A protein surface that mixes oily and charged side chains poses an awkward problem. Covering the oily ones releases water, which is favorable, but covering a charge costs energy unless the binder offers it a partner. Our target, an Hpt domain-containing protein from Agathobacter, presents this mixture across a largely helical site, and the binder is a nanobody.

Target sequence: MNEIERLREKGCHVDEAIARCGGDDAFYLELVQLALAKERYEGIKLLLETKNYKGAFEAAHALKGVVINLSLTPMEQIAIDMTEKLRPQQPVDLSEDLTALLQWRDSLEACM

Starting nanobody: QVQLVESGGGLVQPGGSLRLSCAASGFFFYFLDINWYRQVPGQGLEWVTSIDDFGKTEYADSVKGRFTVSRDNPKSTVSLQMNSLKPEDTGVYYCMAEFKTKSKREHWGQGTQVTVSS

Folding the sequences together gives this model.
């Protein structure tokens, strides 16, 4: 089973995203690797730990765009919910959201 | 399918300011590192500044303290604020977008003219 099939088995709607990449499977997978880079997720965690809620909102908003555009479907609602909880840019507890997000990030990375 | 359009160039006196804009189209904006280059007449392209997909900036020594690059992800734009302009800043300014992928796909705009002259 190749990377694309493994991602599909996890629930990702990869065909839609590959079409947006011009049908280029290899390029799609390169973009998925960028989207799953740990520093993207650790950056959000650090911004929350340092109470930078404006920065955290901006980073969550960018992550939402990334996961939706690549059809990383299991992460989409988590990213949407995090973004909406951060939109007021006020203190909020996202511990459960981050745990779920990181678990899916690790699960999808294992497909690569 | 990345398309880049620069705007905001023009004629300005020494010591003046200009704000350049680079508008990107396509869904890839969130993955792009954006660079500004300038072409000085009779010379090669000179790297001016970059801003990565995380918002980290770098500047050429010749523009540090005078130029500021920023990005607006929801609007898919990158801006270059140029202050304290000098005649040696004259040139055609290009934005260039690239992915941090093994394929290293580069995309260039058509450029906008900046002229700093009395």
């Amino acid at each position: 089973m190749n990377e694309i099939e493994r991602l599909r088995e996890k629930g990702c709607h990869v065909d839609e995203a590959i079409a947006r990449c011009g049908g280029d499977d290899a390029f799609y997978l390169e973009l998925v690797q960028l989207a799953l880079a740990k520093e993207r997720y650790e950056g959000i965690k650090l911004l929350l730990e340092t109470k930078n809620y404006k920065g955290a909102f901006e980073a969550a908003h960018a992550l939402k765009g990334v996961v939706i555009n690549l059809s990383l479907t299991p992460m989409e609602q988590i990213a949407i919910d995090m973004t909406e909880k951060l939109r007021p840019q006020q203190p909020v507890d996202l511990s459960e959201d981050l745990t779920a997000l990181l678990q899916w990030r690790d699960s999808l990375e294992a497909c690569m | 399918q990345v398309q880049l359009v620069e705007s905001g160039g023009g004629l300005v006196q020494p010591g003046g300011s200009l704000r350049l804009s680079c508008a990107a189209s396509g869904f890839f904006f969130y993955f792009l590192d954006i660079n500004w280059y300038r072409q000085v007449p009779g010379q090669g392209l000179e790297w001016v500044t970059s801003i990565d997909d995380f918002g980290k900036t770098e500047y050429a020594d010749s523009v540090k303290g005078r130029f500021t690059v920023s990005r607006d992800n929801p609007k898919s734009t990158v801006s270059l604020q140029m202050n304290s302009l000098k005649p040696e800043d004259t040139g055609v300014y290009y934005c260039m977008a690239e992915f941090k992928t093994k394929s290293k796909r580069e995309h260039w705009g058509q450029g906008t003219q900046v002229t700093v002259s009395s």

Every structure and binding outcome here comes from computer modelling, with nothing measured at the bench. Numbering runs sequentially along each chain, with no antibody scheme. In each trial a script makes substitutions in the parent sequence, the best nanobody so far. Substituted residues always belong to the binder, and target residues are marked as such.

What does F28→Y + F99→Y do? F28, in the CDR1 loop, lies against target C21, F27 and L31, and F99 in CDR3 shares the last two. The variant is predicted to bind worse. Y99 keeps its partners, while Y28 leaves target F27, reaches N69 and L70, and hydrogen bonds to the A17 backbone. That bond may not repay the cost of bringing hydroxyls into oily surroundings.

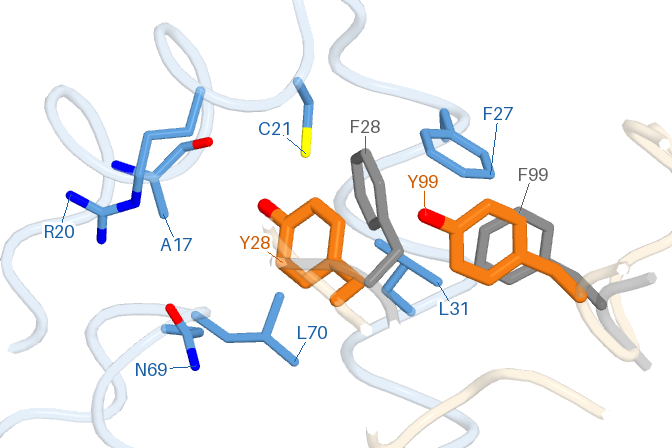
F28→Y + F99→Y near target A17, C21, F27 and L31, with old side chains gray, new ones orange and target residues blue. In every panel, a dashed line is a polar contact in that particular model; a bond that most other predictions lack is treated as absent in the text.

How about F28→I + Y30→V + F31→G? Alongside F28, Y30 covers target A62, G65 and V66, and F31 meets target L31, L34, V66 and L70. Predicted affinity falls sharply, and the model cannot place the binder reliably. Losing these rings together probably strips out much of the hydrophobic interface.

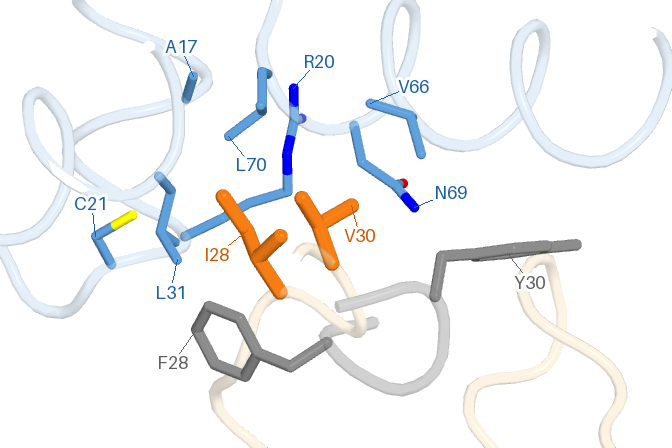
F28→I + Y30→V near target C21, L31, V66 and L70.

What happens with F54→M + K102→Y? F54 in CDR2 rests on target E39 and R40, and the K102 backbone in CDR3 hydrogen bonds to target E30. Predicted binding is about unchanged, so the parent stays. M54 covers the same pair and Y102 leans on E30, though the backbone bonds from binder positions 102 and 103 disappear. Neither those bonds nor a ring at 54 seems essential.

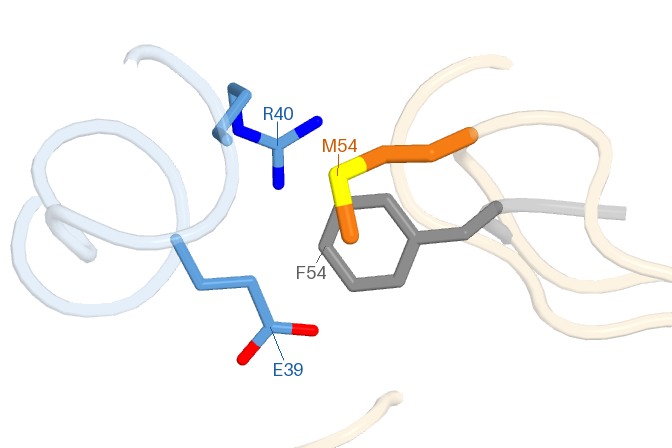
F54→M beside target E39 and R40.

And F27→L + D53→E + R105→Y? Binder F27 touches target R20 and N69, D53 forms a salt bridge with target R40, and R105 pairs with target D24 while lying against target F27. The prediction is roughly a tie, and the parent is kept. L27 retains R20, E53 preserves its bridge, and Y105 keeps the packing without the charge pair, suggesting that the D24 bridge is dispensable.

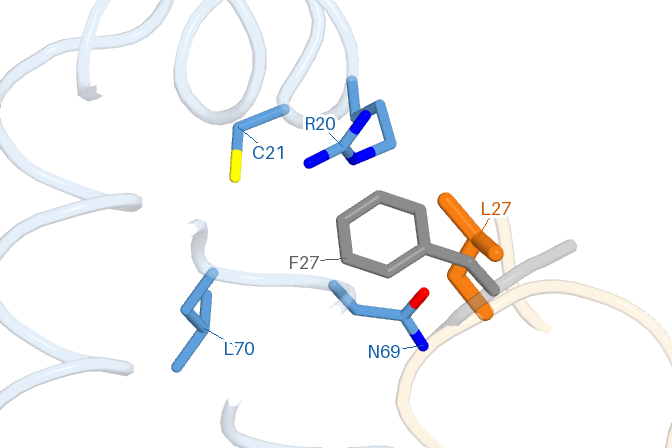
F27→L near target R20 and N69.

What comes of F31→L + D53→L? These replace the ring on target L31, L34, V66 and L70 and the acid paired with target R40. The design is predicted to bind better and becomes the parent sequence. Binder L31 keeps all but L70, and L53 only grazes R40. Meanwhile F28 trades target F27 for R20, N69 and L70. The smaller leucine may let CDR1 settle more snugly, outweighing the lost salt bridge and backbone bonds to target E30, though neither substitution is tested alone.

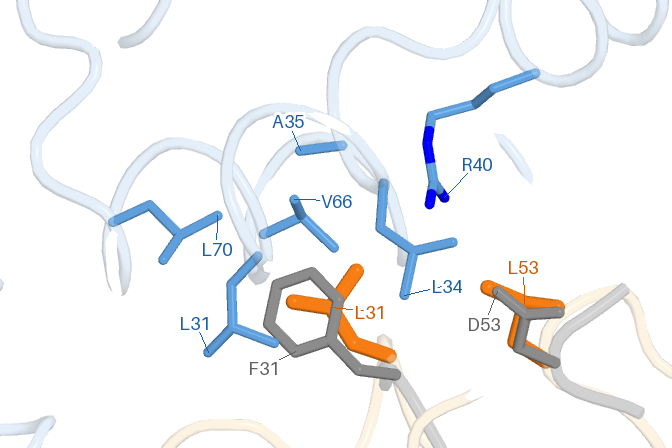
F31→L + D53→L near target L31, L34, R40 and V66.

Where does F28→Y + L31→I + S103→I lead? F28 now spans target R20, C21, L31, N69 and L70, binder L31 meets target L31, L34 and V66, and S103 hydrogen bonds to target E30. The variant comes out far behind in the prediction, with no dependable pose. The added hydroxyl, isoleucine's branch close to the backbone and the loss of serine's hydrogen bond could each contribute.

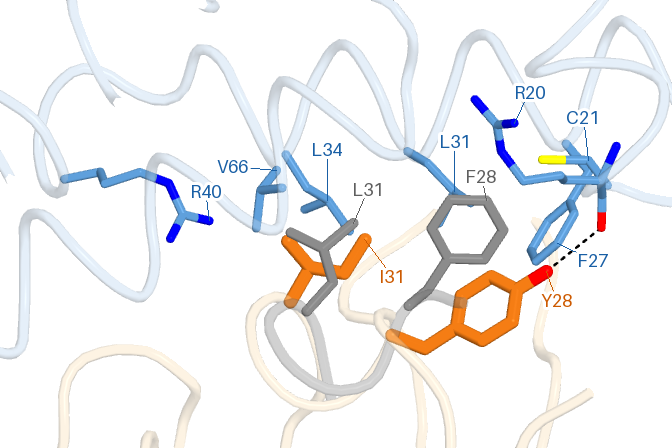
F28→Y + L31→I near target C21, L31, L34 and V66.

What about F28→R + T101→F? F28 occupies the patch around target C21 and L31, while T101 in CDR3 sits against target E30 and L34. The modelled interaction gets much weaker, and no convincing complex emerges. Arginine would bring a charge into an oily spot near target R20, and phenylalanine may be too bulky for 101.

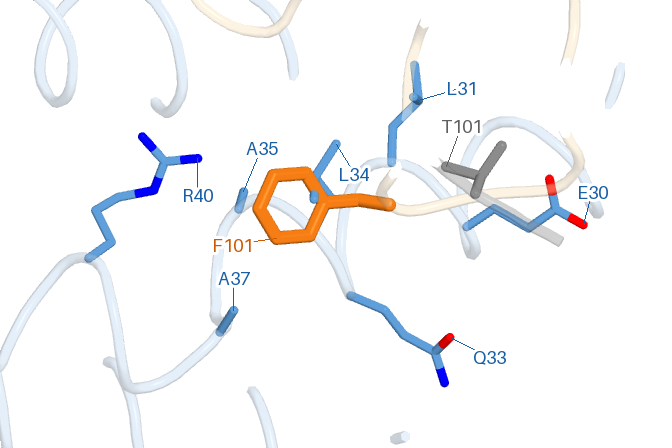
T101→F, with the variant laid onto the parent's pose, near target E30, L31 and L34.

How does L31→G + L53→A fare? The first leucine contacts target L31, L34 and V66, and the second just brushes target R40. Predicted affinity drops steeply, and the binder's placement is uncertain. Glycine at 31 is the likelier cause, since it removes a well-packed side chain and loosens the backbone.

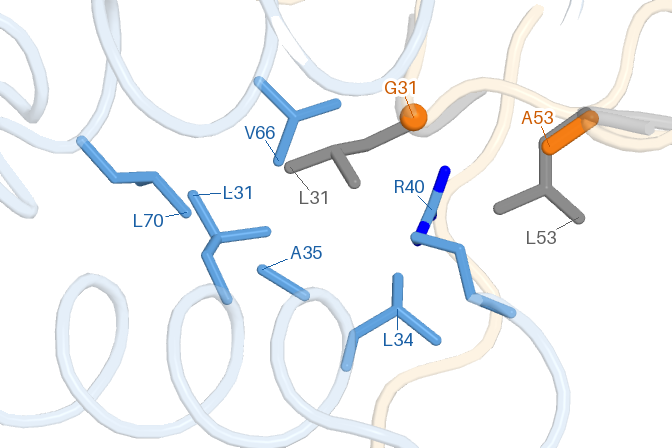
L31→G + L53→A near target L31, L34, R40 and V66.

What follows from F27→L + Y30→K + L53→F? Binder F27 touches target R20, Y30 covers target A62, G65 and V66 and hydrogen bonds to H61, and L53 skims target R40. This version is predicted to bind far more weakly. L27 still meets R20 and F53 rests on R40, but K30 keeps only A62. Since leucine at 27 appeared in an earlier tie, suspicion falls mainly on the lost tyrosine.

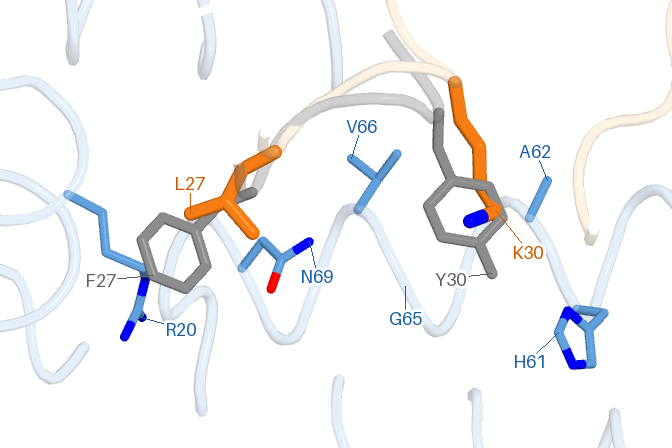
Y30→K + F27→L near target R20, H61, A62 and V66.

What is the effect of F27→D + S103→K? The ring lies on target R20, and the serine hydrogen bonds to target E30. Predicted affinity holds about level, leaving the parent in place. D27 touches R20 without a salt bridge, K103 hardly reaches target D24 and E30, and the K102 backbone regains its bond to E30. Opposite charges placed close together need not pair up.

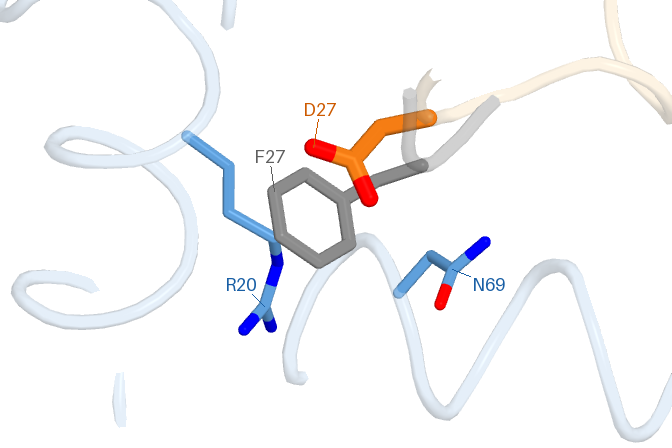
F27→D beside target R20 and N69.

What does F54→Y + K56→R bring? F54 lies across target E39 and R40, whereas K56, also in CDR2, has no lasting target contact. The modelled interaction gets stronger, and both substitutions are carried forward. Y54 keeps the same partners, R56 forms a salt bridge with E39, and L53 now reaches target L34. The new bridge is a plausible source of the gain, and a hydroxyl may also suit this polar edge.

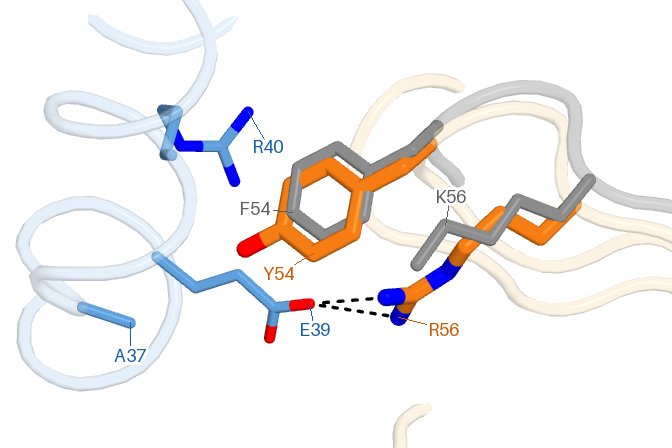
F54→Y + K56→R near target A37, E39 and R40.

How does the interface take L31→Y + L53→G + R105→I? Binder L31 nestles among target L31, L34, A35 and V66, L53 touches target L34, and R105 contacts target D24 and F27. The design is predicted to bind much worse, with no trustworthy pose. Tyrosine may crowd the hydrophobic center just as the other substitutions remove support around it.

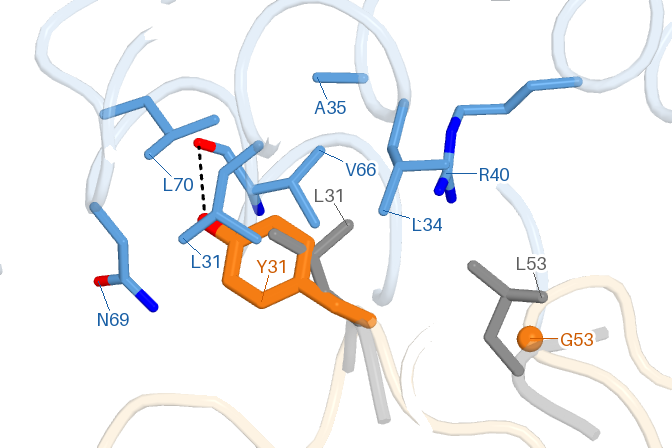
L31→Y + L53→G near target L31, L34, A35 and V66.

And T101→S + K102→S? T101 both presses against and hydrogen bonds to target E30, which K102 scarcely touches. Predicted affinity falls a long way. S101 only brushes target E30 and L34, and S102 remains marginal. Threonine's methyl group may help seat the loop, although these small contact changes do not fully explain so large a drop.

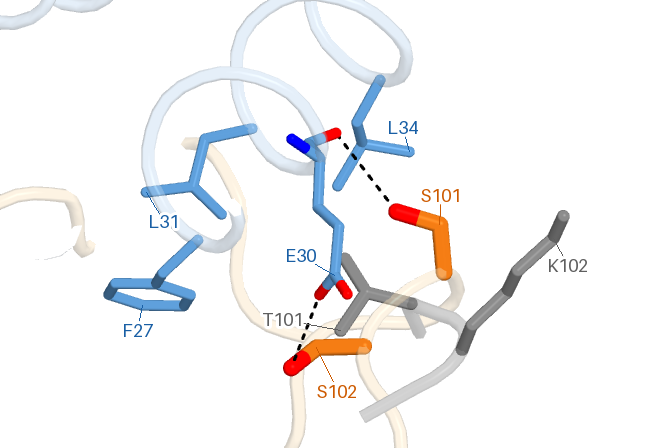
T101→S + K102→S near target E30 and L34.

What happens with F28→Y + Y30→W? F28 stretches from target R20 to L70, and Y30 lies along target H61, A62, G65 and V66. The pair comes out far behind in the prediction. Y28 keeps only target C21 and L31, while W30 keeps A62 and G65 and loses the hydrogen bond to H61. The larger side chains cover fewer residues, suggesting a poor match in shape.

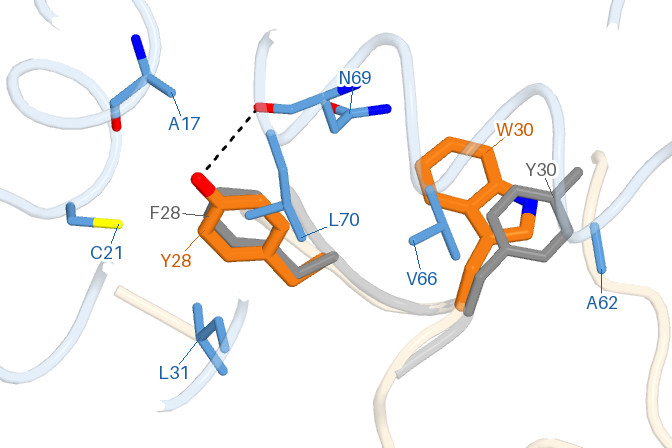
F28→Y + Y30→W near target C21, L31, A62 and V66.

What about F28→G + T101→S? This changes the ring centered on target C21 and L31 and the threonine bonded to target E30. The modelled interaction weakens greatly. G28 makes no stable contact, and although binder F27 moves onto C21 and L31, Y30 loses target H61. S101 preserves its contacts with E30 this time, which points toward the missing ring.

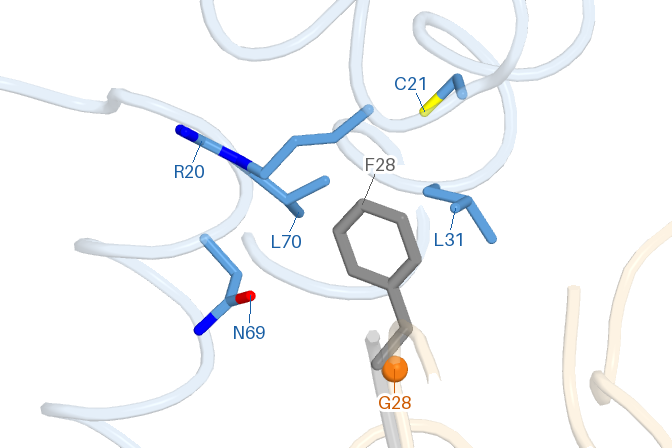
F28→G near target R20, C21, L31, N69 and L70.

How does L31→A + F99→P + R105→L turn out? Binder L31 sits among target L31, L34, A35 and V66, F99 covers target F27 and L31, and R105 meets target D24 and F27. The variant is predicted to bind far more weakly. A31 makes only glancing contact, and P99 and L105 lose their hold. Y30 finds a hydrogen bond to target N69, apparently too little to replace so much packing.

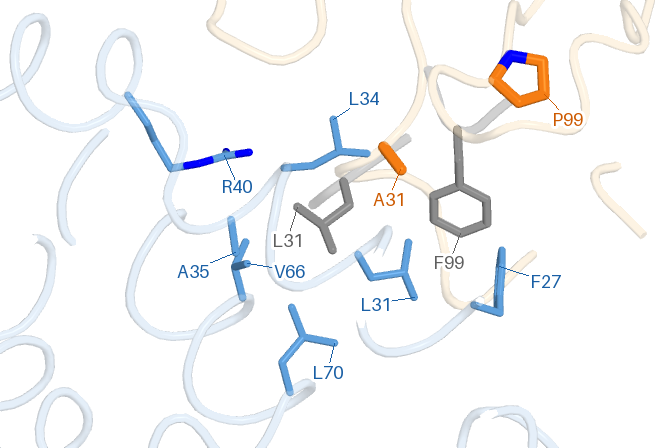
L31→A + F99→P near target F27, L31, L34 and V66.

What comes of F27→W + T101→V + K102→P? Binder F27 rests on target R20, T101 hydrogen bonds to target E30, and K102 skims that same glutamate. Predicted affinity rises, making this the parent sequence. W27 spans target R20 and N69, V101 contacts target E30 and L34, P102 settles against E30, and binder L31 reaches target L70. Valine keeps threonine's branched shape without the hydroxyl, and proline may stiffen the loop, but the credit belongs to the set.

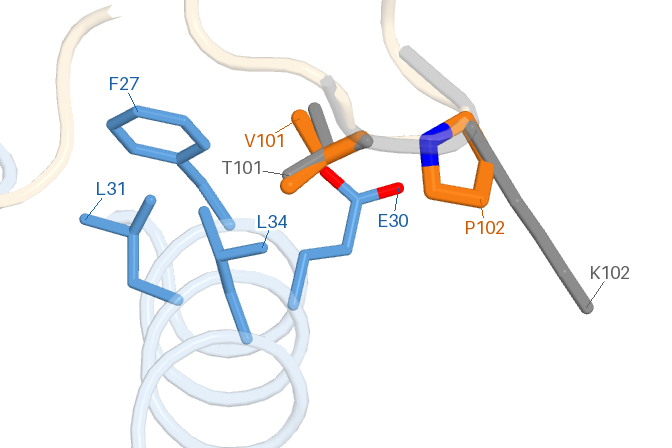
T101→V + K102→P near target E30 and L34.

What does Y54→D + R56→Y do? Y54 lies over target E39 and R40, and R56 pairs with E39. The design is predicted to bind much worse, so the parent stays. Neither new residue holds a steady contact. The packing and salt bridge are both gone, and aspartate may be repelled by E39.

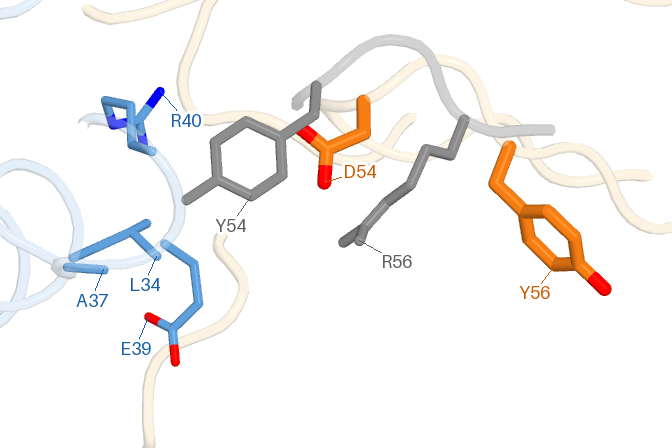
Y54→D + R56→Y near target E39 and R40.

The best design overall carries F27→W + F31→L + D53→L + F54→Y + K56→R + T101→V + K102→P. It is predicted to bind far better than the starting nanobody, with a confidently modelled interface.

Final nanobody: QVQLVESGGGLVQPGGSLRLSCAASGWFFYLLDINWYRQVPGQGLEWVTSIDLYGRTEYADSVKGRFTVSRDNPKSTVSLQMNSLKPEDTGVYYCMAEFKVPSKREHWGQGTQVTVSS

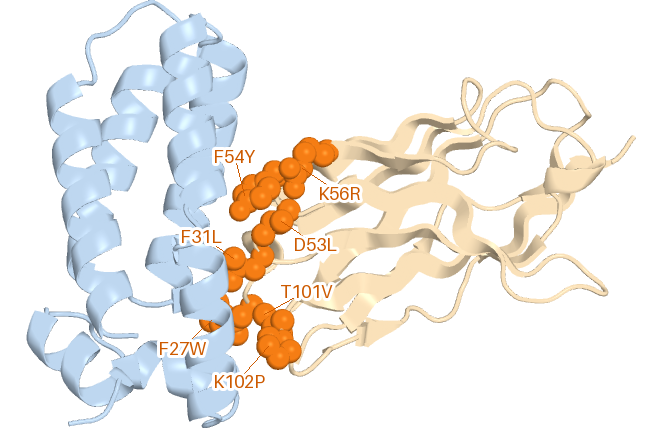
The whole final complex, with the target pale blue, the binder pale orange and side chains that differ from the start as orange spheres.

So what does this target want? Substitutions always came in groups, so single positions are read by inference, but the predictions favor a closely fitted hydrophobic center. That means phenylalanine at binder position 28 over target C21, L31 and L70, leucine at 31 against target L31, L34 and V66, and tyrosine at 30 along target A62, G65 and V66. F99 extends this cover to target F27.

Around that center, the predictions favor leucine at binder position 53 and valine at 101, both beside target L34, with proline at 102 against target E30. Target E39 and R40 suit a sizeable neutral side chain at 54 and an arginine at 56 to pair with E39. Binder position 27 looks tolerant, with tryptophan in the best design, and the salt bridges from 53 and 105 appear optional.

The changes to avoid are those that accompany the predicted losses: replacing binder F28 or Y30, even with another aromatic, shrinking 31 or giving it isoleucine or tyrosine, putting serine or phenylalanine at 101, and swapping the side chains at 54 and 56 for ones that let go of target E39.